An arginine on one of the target's helices is the most distinctive residue of this site, lying where the heavy and light chains of an antibody Fv meet. The target is the large ribosomal subunit protein L7AE from Bacillota. Structures and outcomes here are all computed rather than measured, with each verdict on binding drawn from the score of a predicted interface.

Target sequence: MLDGLKRRNRVVGIKETRKAAEENRLECLIVASDADLRVVGQLKQYCEEKGIPIHMADSMKQLGKAAGIDVGASVVGVLAEQKGN

Starting Fv: VH: EVQLVQSGAEVKKPGESLKISCKGSGYDFDYSFIGWVRQMPGKGLEWMGMIDPDWSKIFYSEKFKVQVTISADKSISTAYLQWSSLKASDTAMYYCARQDMESQDLRIYWGQGTLVTVSS VL: DIVMTQTPLSLSVTPGQPASISCRSSQSLLRSNGNTKLHWYLQKPGQSPQLLIYEVSKRASGVPDRFSGSGSGTDFTLKISRVEAEDVGVYYCMQEGQDWDTFGQGTKVEIK

Predicted starting complex, target first:
């Protein structure tokens, strides 16, 4: 899943990913295994209830690097592509 | 600029209800926790709980879980702390504080405090 | 509940001298991700608390380098290398937990 993440339309971080989830724009959620549960727990539950696939990354450092940023990330939201514009 | 402005001081009697407020501005209210901290006269700080205003998730200290109600109205960027029946032991200063959902905006913004006095 | 215990509870310091405040938790604060969310706050007389040190040893913006934090597991220390008059107030350690946070009792620092 993390391979090629930089080339995907995506949002990084809890705020933008929660917004994308609420707007039904997520294809899937990626969560760092070492993220703070008070931060990510509700988003994970929301995605489970909505049937949005959830994938785990080994760490915030790994996920941030895979998303093309210089800092760690607790979550990344992969955005659903708009087909047939 | 981030600001947290609390409602004014209250003088109440035991058994009365009370709802105090904390209005946030200068940031995205929906995506930060608002926490409440009690300080009894001459005593230290006590974390009471916090709320996620967007999804209405509340985290309470075990001590305060049944003593107060924390709520928010995100349409007016305001968090609340509420008692259904005040006791004299509720006399204290109450602070709200913005708490970041990411670790980068730590709890550096505090309200000015609301003094609540409960006496007969 | 994680209990946070500070020592001493009161400290009277000659200006320019060092001060040291201990904070001990009833359980290890080391998280599975290697992070330790142990923070220090200063409440100056008549003011709201202000963040001083976060995550054990990181200084908040605008905090002088005479303040330093250290420790791990259950034992943590705040040090002031040279106490100044503006440092008077009550210092609190606080642990940021998975369910709820707790403060230490506070350490009052005065100039003698």
């Amino acid at each position: 899943m993390l391979d090629g993440l930089k080339r995907r339309n995506r949002v990084v971080g809890i705020k933008e990913t929660r917004k994308a989830a609420e707007e039904n724009r997520l294809e899937c959620l990626i969560v760092a295994s070492d993220a703070d549960l008070r931060v990510v727990g509700q988003l994970k539950q929301y995605c489970e209830e909505k049937g949005i696939p959830i994938h785990m990354a080994d760490s915030m450092k790994q996920l941030g690097k895979a998303a093309g940023i210089d800092v760690g990330a607790s979550v990344v939201g992969v955005l659903a592509e708009q087909k047939g514009n | 600029e981030v600001q947290l402005v609390q409602s004014g001081a209250e003088v109440k009697k035991p058994g009365e209800s009370l709802k105090i407020s904390c209005k946030g501005s200068g940031y995205d209210f929906d995506y930060s926790f608002i926490g409440w901290v009690r300080q009894m006269p001459g005593k230290g700080l006590e974390w009471m709980g916090m709320i996620d205003p967007d999804w209405s998730k509340i985290f309470y200290s075990e001590k305060f879980k049944v003593q107060v109600t924390i709520s928010a109205d995100k349409s007016i960027s305001t968090a609340y702390l509420q008692w259904s029946s005040l006791k004299a032991s509720d006399t204290a200063m109450y602070y709200c504080a913005r708490q970041d959902m990411e670790s980068q905006d730590l709890r550096i913004y505090w309200g000015q405090g609301t003094l609540v006095t409960v006496s007969s | 509940d994680i209990v946070m215990t500070q020592t001493p509870l009161s400290l009277s310091v000659t200006p320019g001298q060092p001060a040291s405040i201990s904070c001990r938790s009833s359980q290890s604060l080391l998280r599975s991700n290697g992070n330790t969310k142990l923070h220090w706050y200063l409440q100056k007389p008549g003011q709201s608390p202000q963040l001083l040190i976060y995550e054990v040893s990181k200084r908040a913006s605008g905090v002088p380098d005479r303040f330093s934090g250290s420790g791990s597991g259950t034992d943590f220390t705040l040090k002031i290398s040279r106490v100044e008059a503006e440092d008077v107030g009550v210092y609190y350690c606080m642990q940021e937990g998975q369910d709820w946070d707790t403060f230490g009792q506070g350490t009052k620092v005065e100039i003698k």

Numbering is sequential along each chain. Binder residues carry the prefix VH or VL, and residues without one belong to the target. The arginine is R38, which in the starting model lies against VH M50 and VH F59 and pairs with VL E96 and VL D101. On one side, CDR-L1 meets the loop carrying D34 and D36, just before L37. On the other, the VH loops cover a helical surface that includes K15, R18, E22, Q42 and Y46. Each step is made on the parent, the best design so far, and compared with it.

Step 1 is VH D54G + VL K37M. VH D54 forms a salt bridge with R18 but sits near the like charge of E22, while VL K37 pairs with D36. The variant ranks about level with the parent, which stays. The glycine only grazes R18, and the methionine makes no lasting contact. Either these salt bridges are worth little, or relief from E22 offsets their loss.

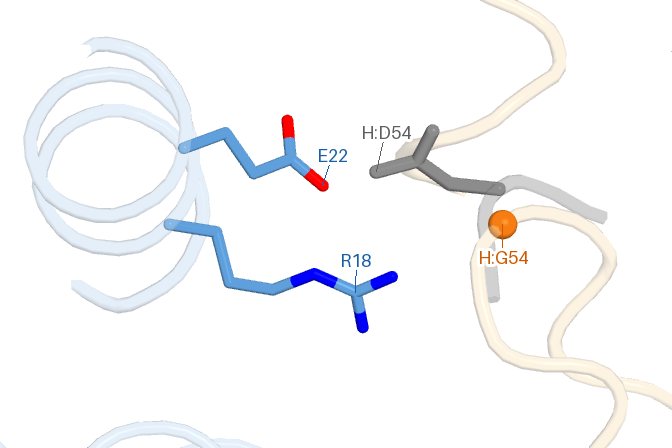
VH D54G beside R18 and E22, with the old side chain gray, the new one orange and target residues blue. Dashes in these pictures mark polar contacts in a single prediction; the description keeps to bonds found in a majority of the models.

Step 2 is VH D52N + VH E102P. In CDR-H2, VH D52 pairs with R18 and hydrogen bonds to Q42; in CDR-H3, VH E102 rests on I14 and bonds to its backbone. This ranks far worse, and the complex cannot be placed reliably. Asparagine removes the charge facing R18 and proline constrains the loop, so either could be responsible.

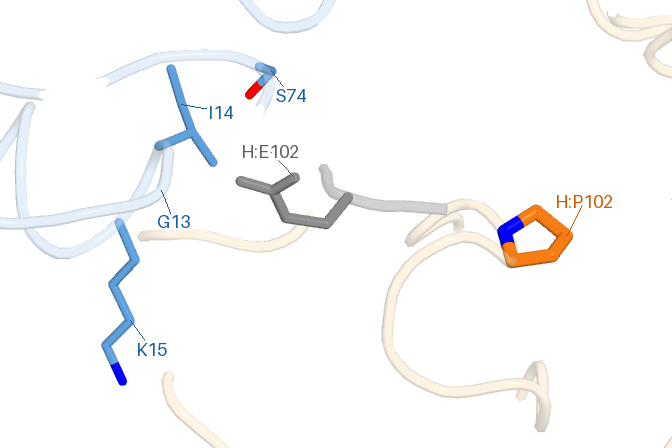
VH E102P overlaid on the parent's pose, near G13, I14, K15 and S74.

Step 3 is VH D28W + VL R31Q. VH D28 lies against K15 in a salt bridge, and VL R31 pairs with D36. The variant scores above the parent and replaces it. The tryptophan has no steady partner, but the glutamine settles against L37. Elsewhere, VH Q99 gains a hydrogen bond to R38, VH F59 shifts from R38 to Q42, and VL E96 loses its salt bridge. The benefit may lie in this resettling, though neither mutation can be credited alone.

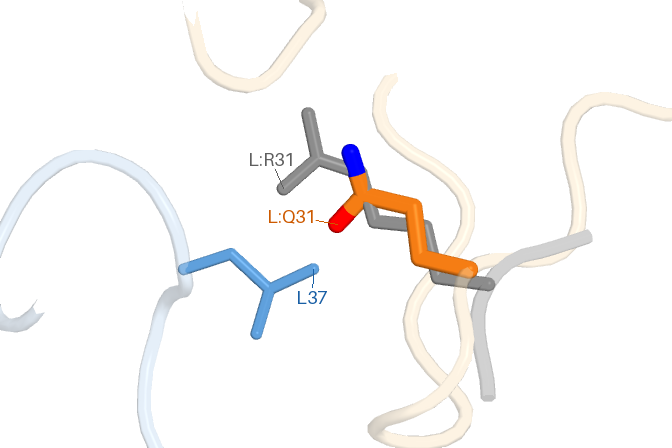
VL R31Q beside L37, with the earlier binder overlaid on the new pose.

Step 4 is VH W55H + VH E102Q. VH W55 lies across R18, E22, Q42, L43 and Y46 and hydrogen bonds to E22, while VH E102 bonds to the backbone of I14 and K15. The calculation strongly disfavors the pair and yields no trustworthy arrangement. Histidine is probably too small to cover the indole's patch, and neutral glutamine may suit the backbone amides less well.

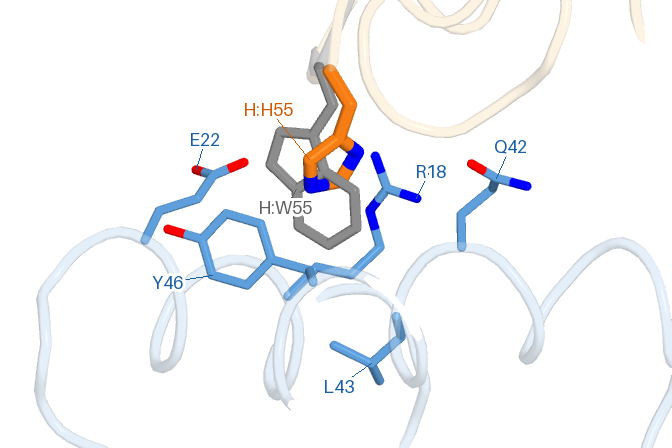
VH W55H overlaid on the parent's pose, among R18, E22, Q42, L43 and Y46.

Step 5, VH F33E + VL D101R, changes both chains around R38, which leans on the phenylalanine and pairs with the aspartate. The result is far inferior by the score, with the docking uncertain. An arginine in place of the aspartate would be expected to repel R38, and the new glutamate offers no flat ring for it to rest on.

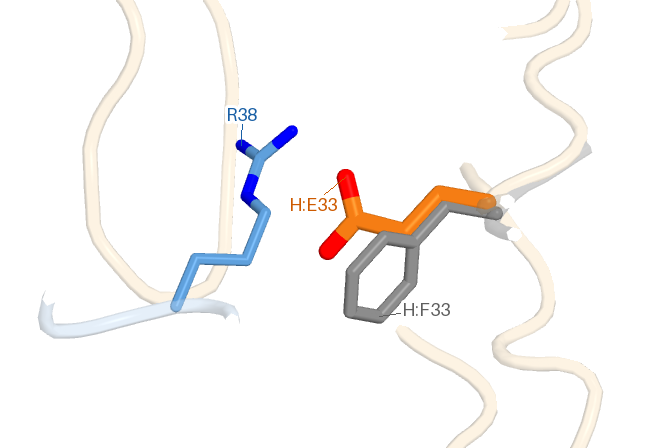
VH F33E next to R38, overlaid on the parent's pose.

Step 6 is VH Y31E + VH W55L. The tyrosine in CDR-H1 covers K15 and R18, and the tryptophan spans the adjoining patch out to Y46. The variant scores far below the parent, leaving no dependable contacts to read. Aromatic rings fit well against the long stems of lysine and arginine, and losing that surface at either position is a plausible cause.

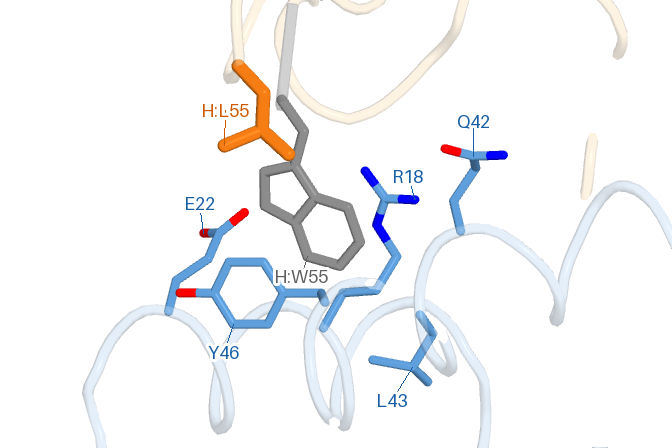
VH W55L overlaid on the parent's pose, facing R18, E22, Q42, L43 and Y46.

Step 7 is VH F33Q + VL Q98W. VH F33 supports R38, while VL Q98 in CDR-L3 touches L37 and hydrogen bonds to R38 through its own backbone. This ranks much worse, and the binding mode is unresolved. As in step 5, a polar side chain replaces the ring beside R38, but crowding by the tryptophan could equally explain it.

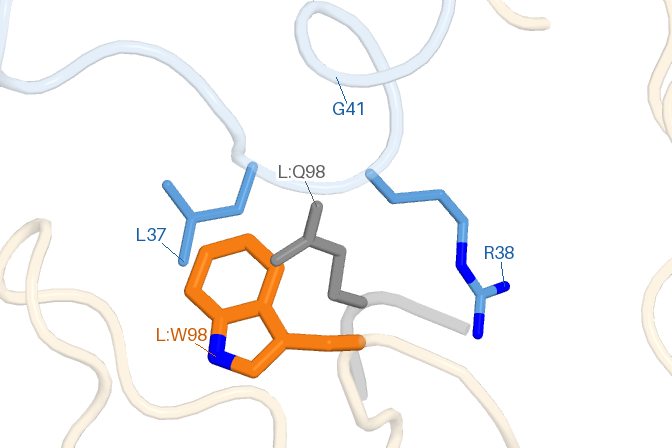
VL Q98W overlaid on the parent's pose, near L37, R38 and G41.

Step 8 is VL N33Y + VL D101W. The asparagine sits against D34 and L37 and bonds to the backbone of A35, and the aspartate pairs with R38. The pair is heavily disfavored by the calculation, which finds no convincing placement. Both mutations put large rings where short polar groups make specific bonds, probably costing room as well as those bonds.

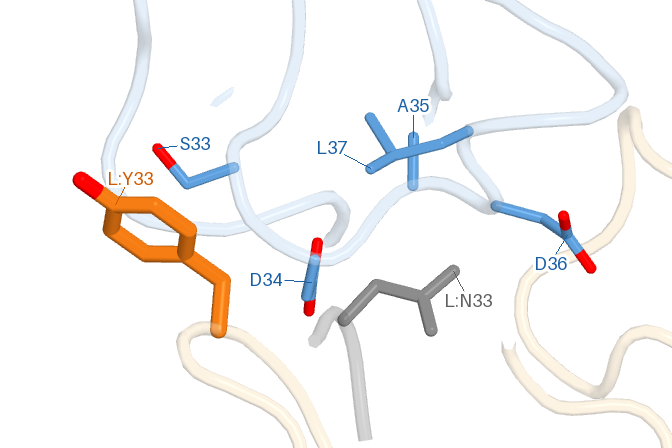
VL N33Y beside the target stretch from S33 to L37.

Step 9, VH D54A + VL D101Y, replaces the aspartates paired with R18 and R38, respectively. It scores far below the parent and gives no reliable geometry. Since VH D54 could be removed in step 1 without net cost, suspicion falls mainly on the lost charge at VL D101, although that mutation is not tested alone.

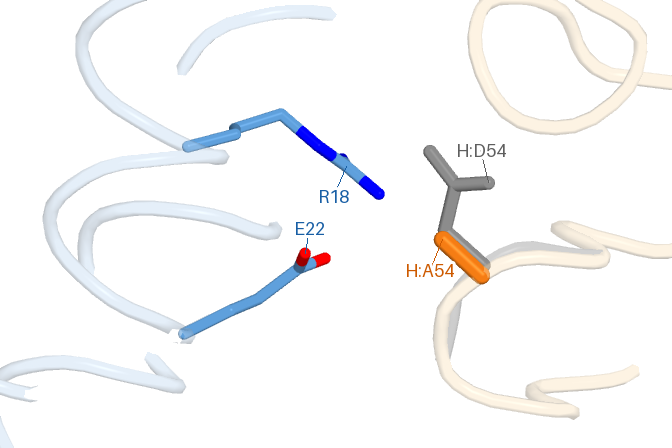
VH D54A overlaid on the parent's pose, with R18 and E22.

Step 10 is VH D54G + VL N35K. VH D54 still sits between attraction to R18 and repulsion from E22, and VL N35 only brushes D34 and D36. The variant is superior by the score and becomes the parent. The glycine lightly touches R18 and E22, the lysine skims D34, D36 and M60, and VH W28 now rests on K15. Electrostatics may explain it, with an acid withdrawn from E22 and a positive charge added near the acidic loop, though the lysine forms no salt bridge.

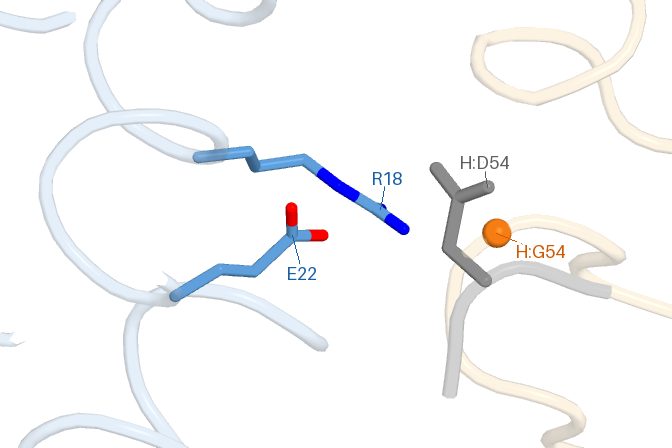
VH D54G with the target's R18 and E22.

Step 11 is VL L30V + VL D99T. The leucine has no persistent contact with the target, and the aspartate just reaches R38. The score is essentially unchanged, so the parent is kept. Valine likewise stays clear, and threonine grazes R38 and Q42. Both positions seem peripheral enough to accept modest changes.

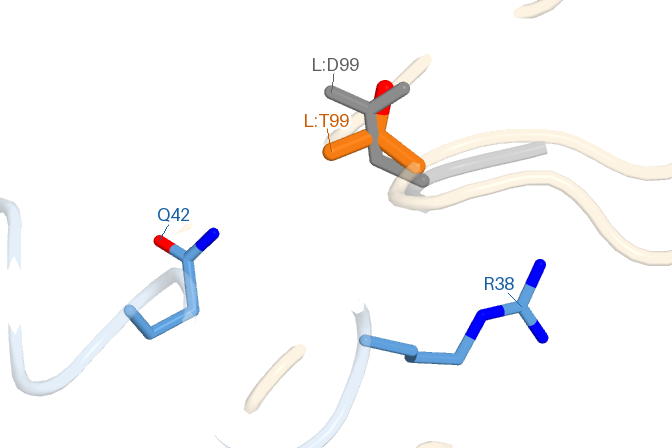
VL D99T near R38 and Q42.

Step 12 is VH E102W + VL Q31K. The glutamate lies on I14 and K15 and bonds to the K15 backbone, while the glutamine rests on L37. This ranks far worse, and the model cannot settle on a complex. Tryptophan cannot accept a backbone hydrogen bond as a carboxylate does, and lysine returns a positive charge to the position arginine left in step 3. Either may contribute.

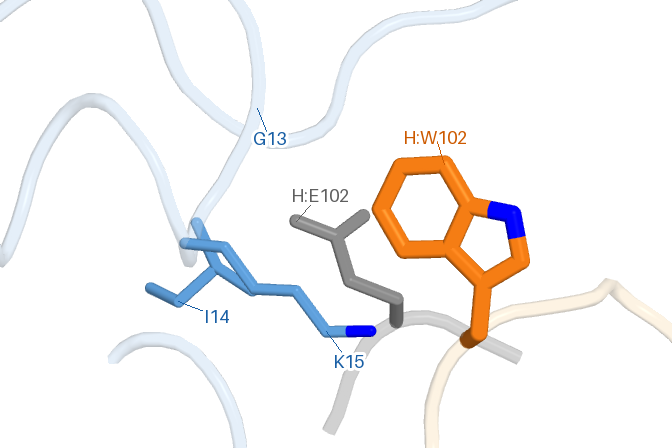
VH E102W overlaid on the parent's pose, beside G13, I14 and K15.

Step 13 is VH W55L + VL N33G. The tryptophan covers the helical patch around R18 and Y46, and the asparagine holds the loop at A35. The variant is much inferior by the score, and its placement is doubtful. Leucine is hydrophobic but lacks the indole's breadth and its hydrogen bond to E22, while glycine has no side chain to offer the loop, so both flanks may loosen.

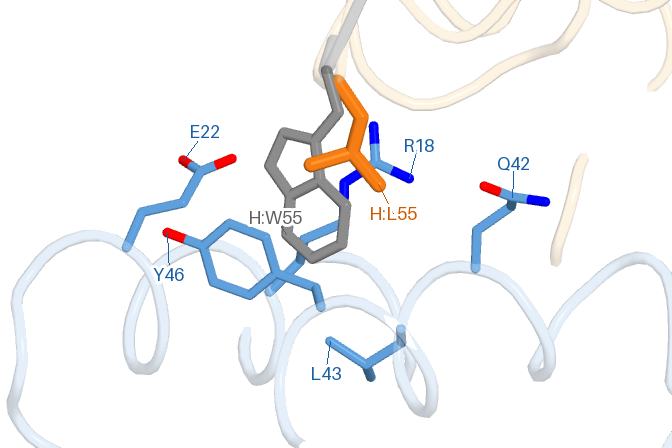
VH W55L among R18, E22, Q42, L43 and Y46.

Step 14 is VH M50E + VL Q98K. The methionine lies against R38, and the glutamine touches L37 while its backbone bonds to R38. The calculation strongly disfavors this variant, even though the glutamate makes a new salt bridge with R38. The lysine keeps the backbone bond but leaves L37, and R38 loses its hydrogen bond from VH Q99 and its packing with VL E96. Burying another acid may cost more than the ion pair returns, or the lysine may be unwelcome so near an arginine.

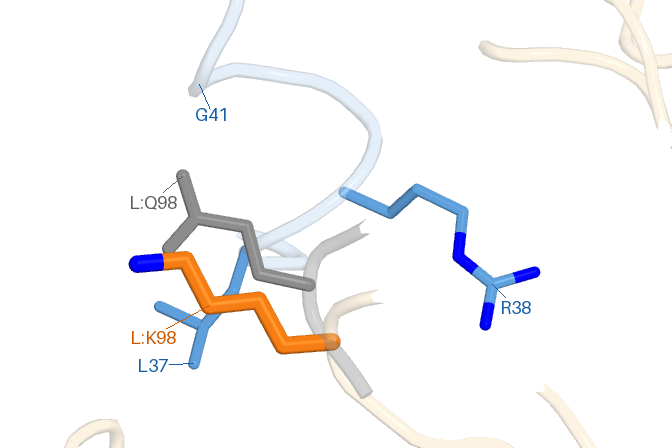
VL Q98K near L37, R38 and G41.

Step 15 is VH W28E + VL Q98P. The tryptophan rests on K15, and the glutamine again contacts L37 and, through its backbone, R38. The pair ranks better and is carried forward as the parent. The glutamate keeps the packing against K15 and adds a salt bridge, while the proline stays on L37 but gives up the backbone bond. Charge pairing could account for the gain, as could a compact, nonpolar ring that stiffens CDR-L3.

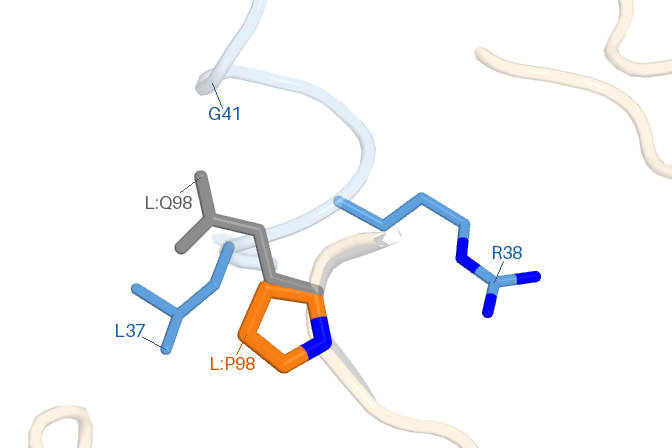
VL Q98P near L37, R38 and G41.

Step 16, VH G54D + VL Q31R, restores starting residues where glycine skims R18 and E22 and glutamine rests on L37. It scores far below the parent. The aspartate regains its salt bridge with R18 along with its closeness to E22, and the arginine finds no steady partner. VH F59 moves back from Q42 to R38 and VH Q99 loses its bond to R38. This partly reverses step 3, suggesting that the arrangement adopted there matters.

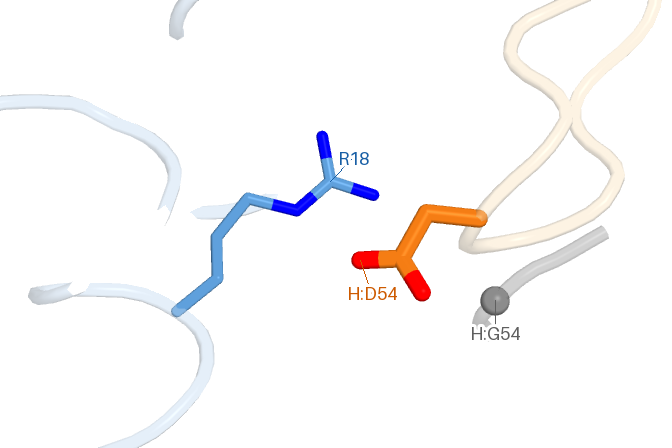
VH G54D beside R18.

Step 17 is VH M101I + VL W100T. The methionine in CDR-H3 lies along R18, and the tryptophan bonds to R38 through its backbone. The variant ranks worse, and the parent stays. Threonine preserves the backbone bond, but isoleucine only brushes I14, R18 and V39, and VH Y31 also comes away from R18. Poorer cover of that arginine is the likeliest reason, though the tryptophan may have a structural role within the Fv.

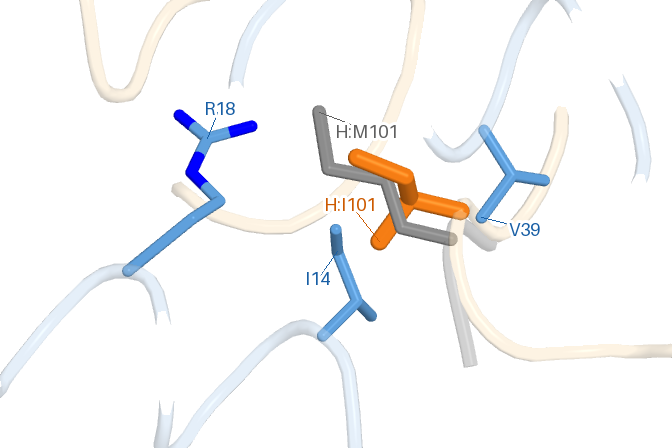
VH M101I with I14, R18 and V39.

Step 18 is VL G97W + VL D101Y. Both old residues hold R38, the glycine by a backbone hydrogen bond and the aspartate by a salt bridge. The variant is far inferior by the score. The tryptophan makes no stable contact, the tyrosine scarcely reaches R38, and the backbone bond from VL W100 is lost too. Bulky rings probably distort the turn of CDR-L3 that cradles the arginine, while also removing a countercharge.

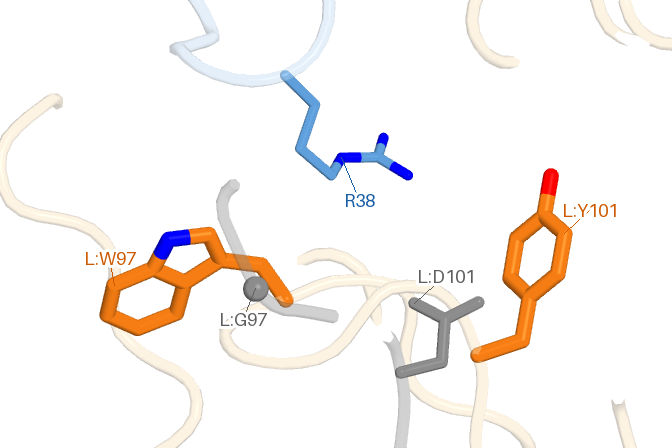
VL G97W + VL D101Y around R38.

The best design of the series is the one from step 15, which ranks far better than the start and has a confidently predicted interface. It differs from the start by VH D28E + VH D54G + VL R31Q + VL N35K + VL Q98P.

Its sequence: VH: EVQLVQSGAEVKKPGESLKISCKGSGYEFDYSFIGWVRQMPGKGLEWMGMIDPGWSKIFYSEKFKVQVTISADKSISTAYLQWSSLKASDTAMYYCARQDMESQDLRIYWGQGTLVTVSS VL: DIVMTQTPLSLSVTPGQPASISCRSSQSLLQSNGKTKLHWYLQKPGQSPQLLIYEVSKRASGVPDRFSGSGSGTDFTLKISRVEAEDVGVYYCMQEGPDWDTFGQGTKVEIK

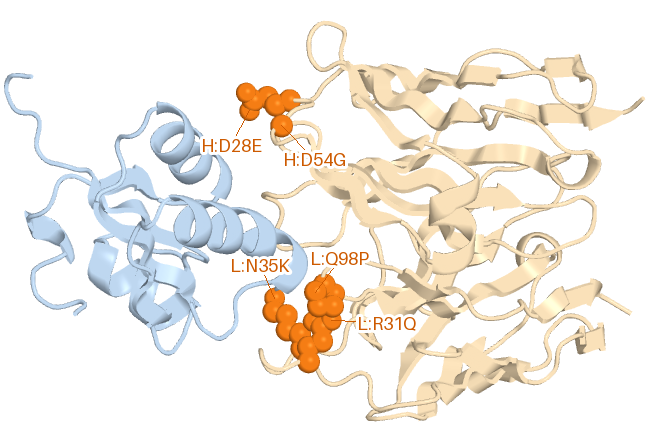
The whole final complex, with the target pale blue, the binder pale orange and side chains that differ from the start as orange spheres.

The predictions favor a binder that encloses R38 with mixed chemistry: acids at VL D101 and VL E96, backbone hydrogen bonds from VL G97 and VL W100, a polar partner at VH Q99, and nonpolar walls at VH F33 and VH M50. On the helical flank they favor a broad aromatic at VH W55, an acid at VH D52 for R18, and cover for that arginine from VH Y31 and the unbranched VH M101. Glutamate suits the region of K15, as VH E28 and VH E102. Toward the loop, the preferred set is neutral amides at VL Q31 and VL N33 with a compact VL P98 against L37. Glycine at VH 54 together with lysine at VL 35 also ranks well.

Because the mutations come in pairs, these single-position preferences remain inferences. The calculation disfavors variants that shrink the VH aromatics, put large rings into the VL loops around L37 and R38, or replace VL D101 or VH E102. Nor does it reliably reward an extra salt bridge: variants that gain one at VH 50 or VH 54 while losing packing and hydrogen bonds elsewhere rank far worse.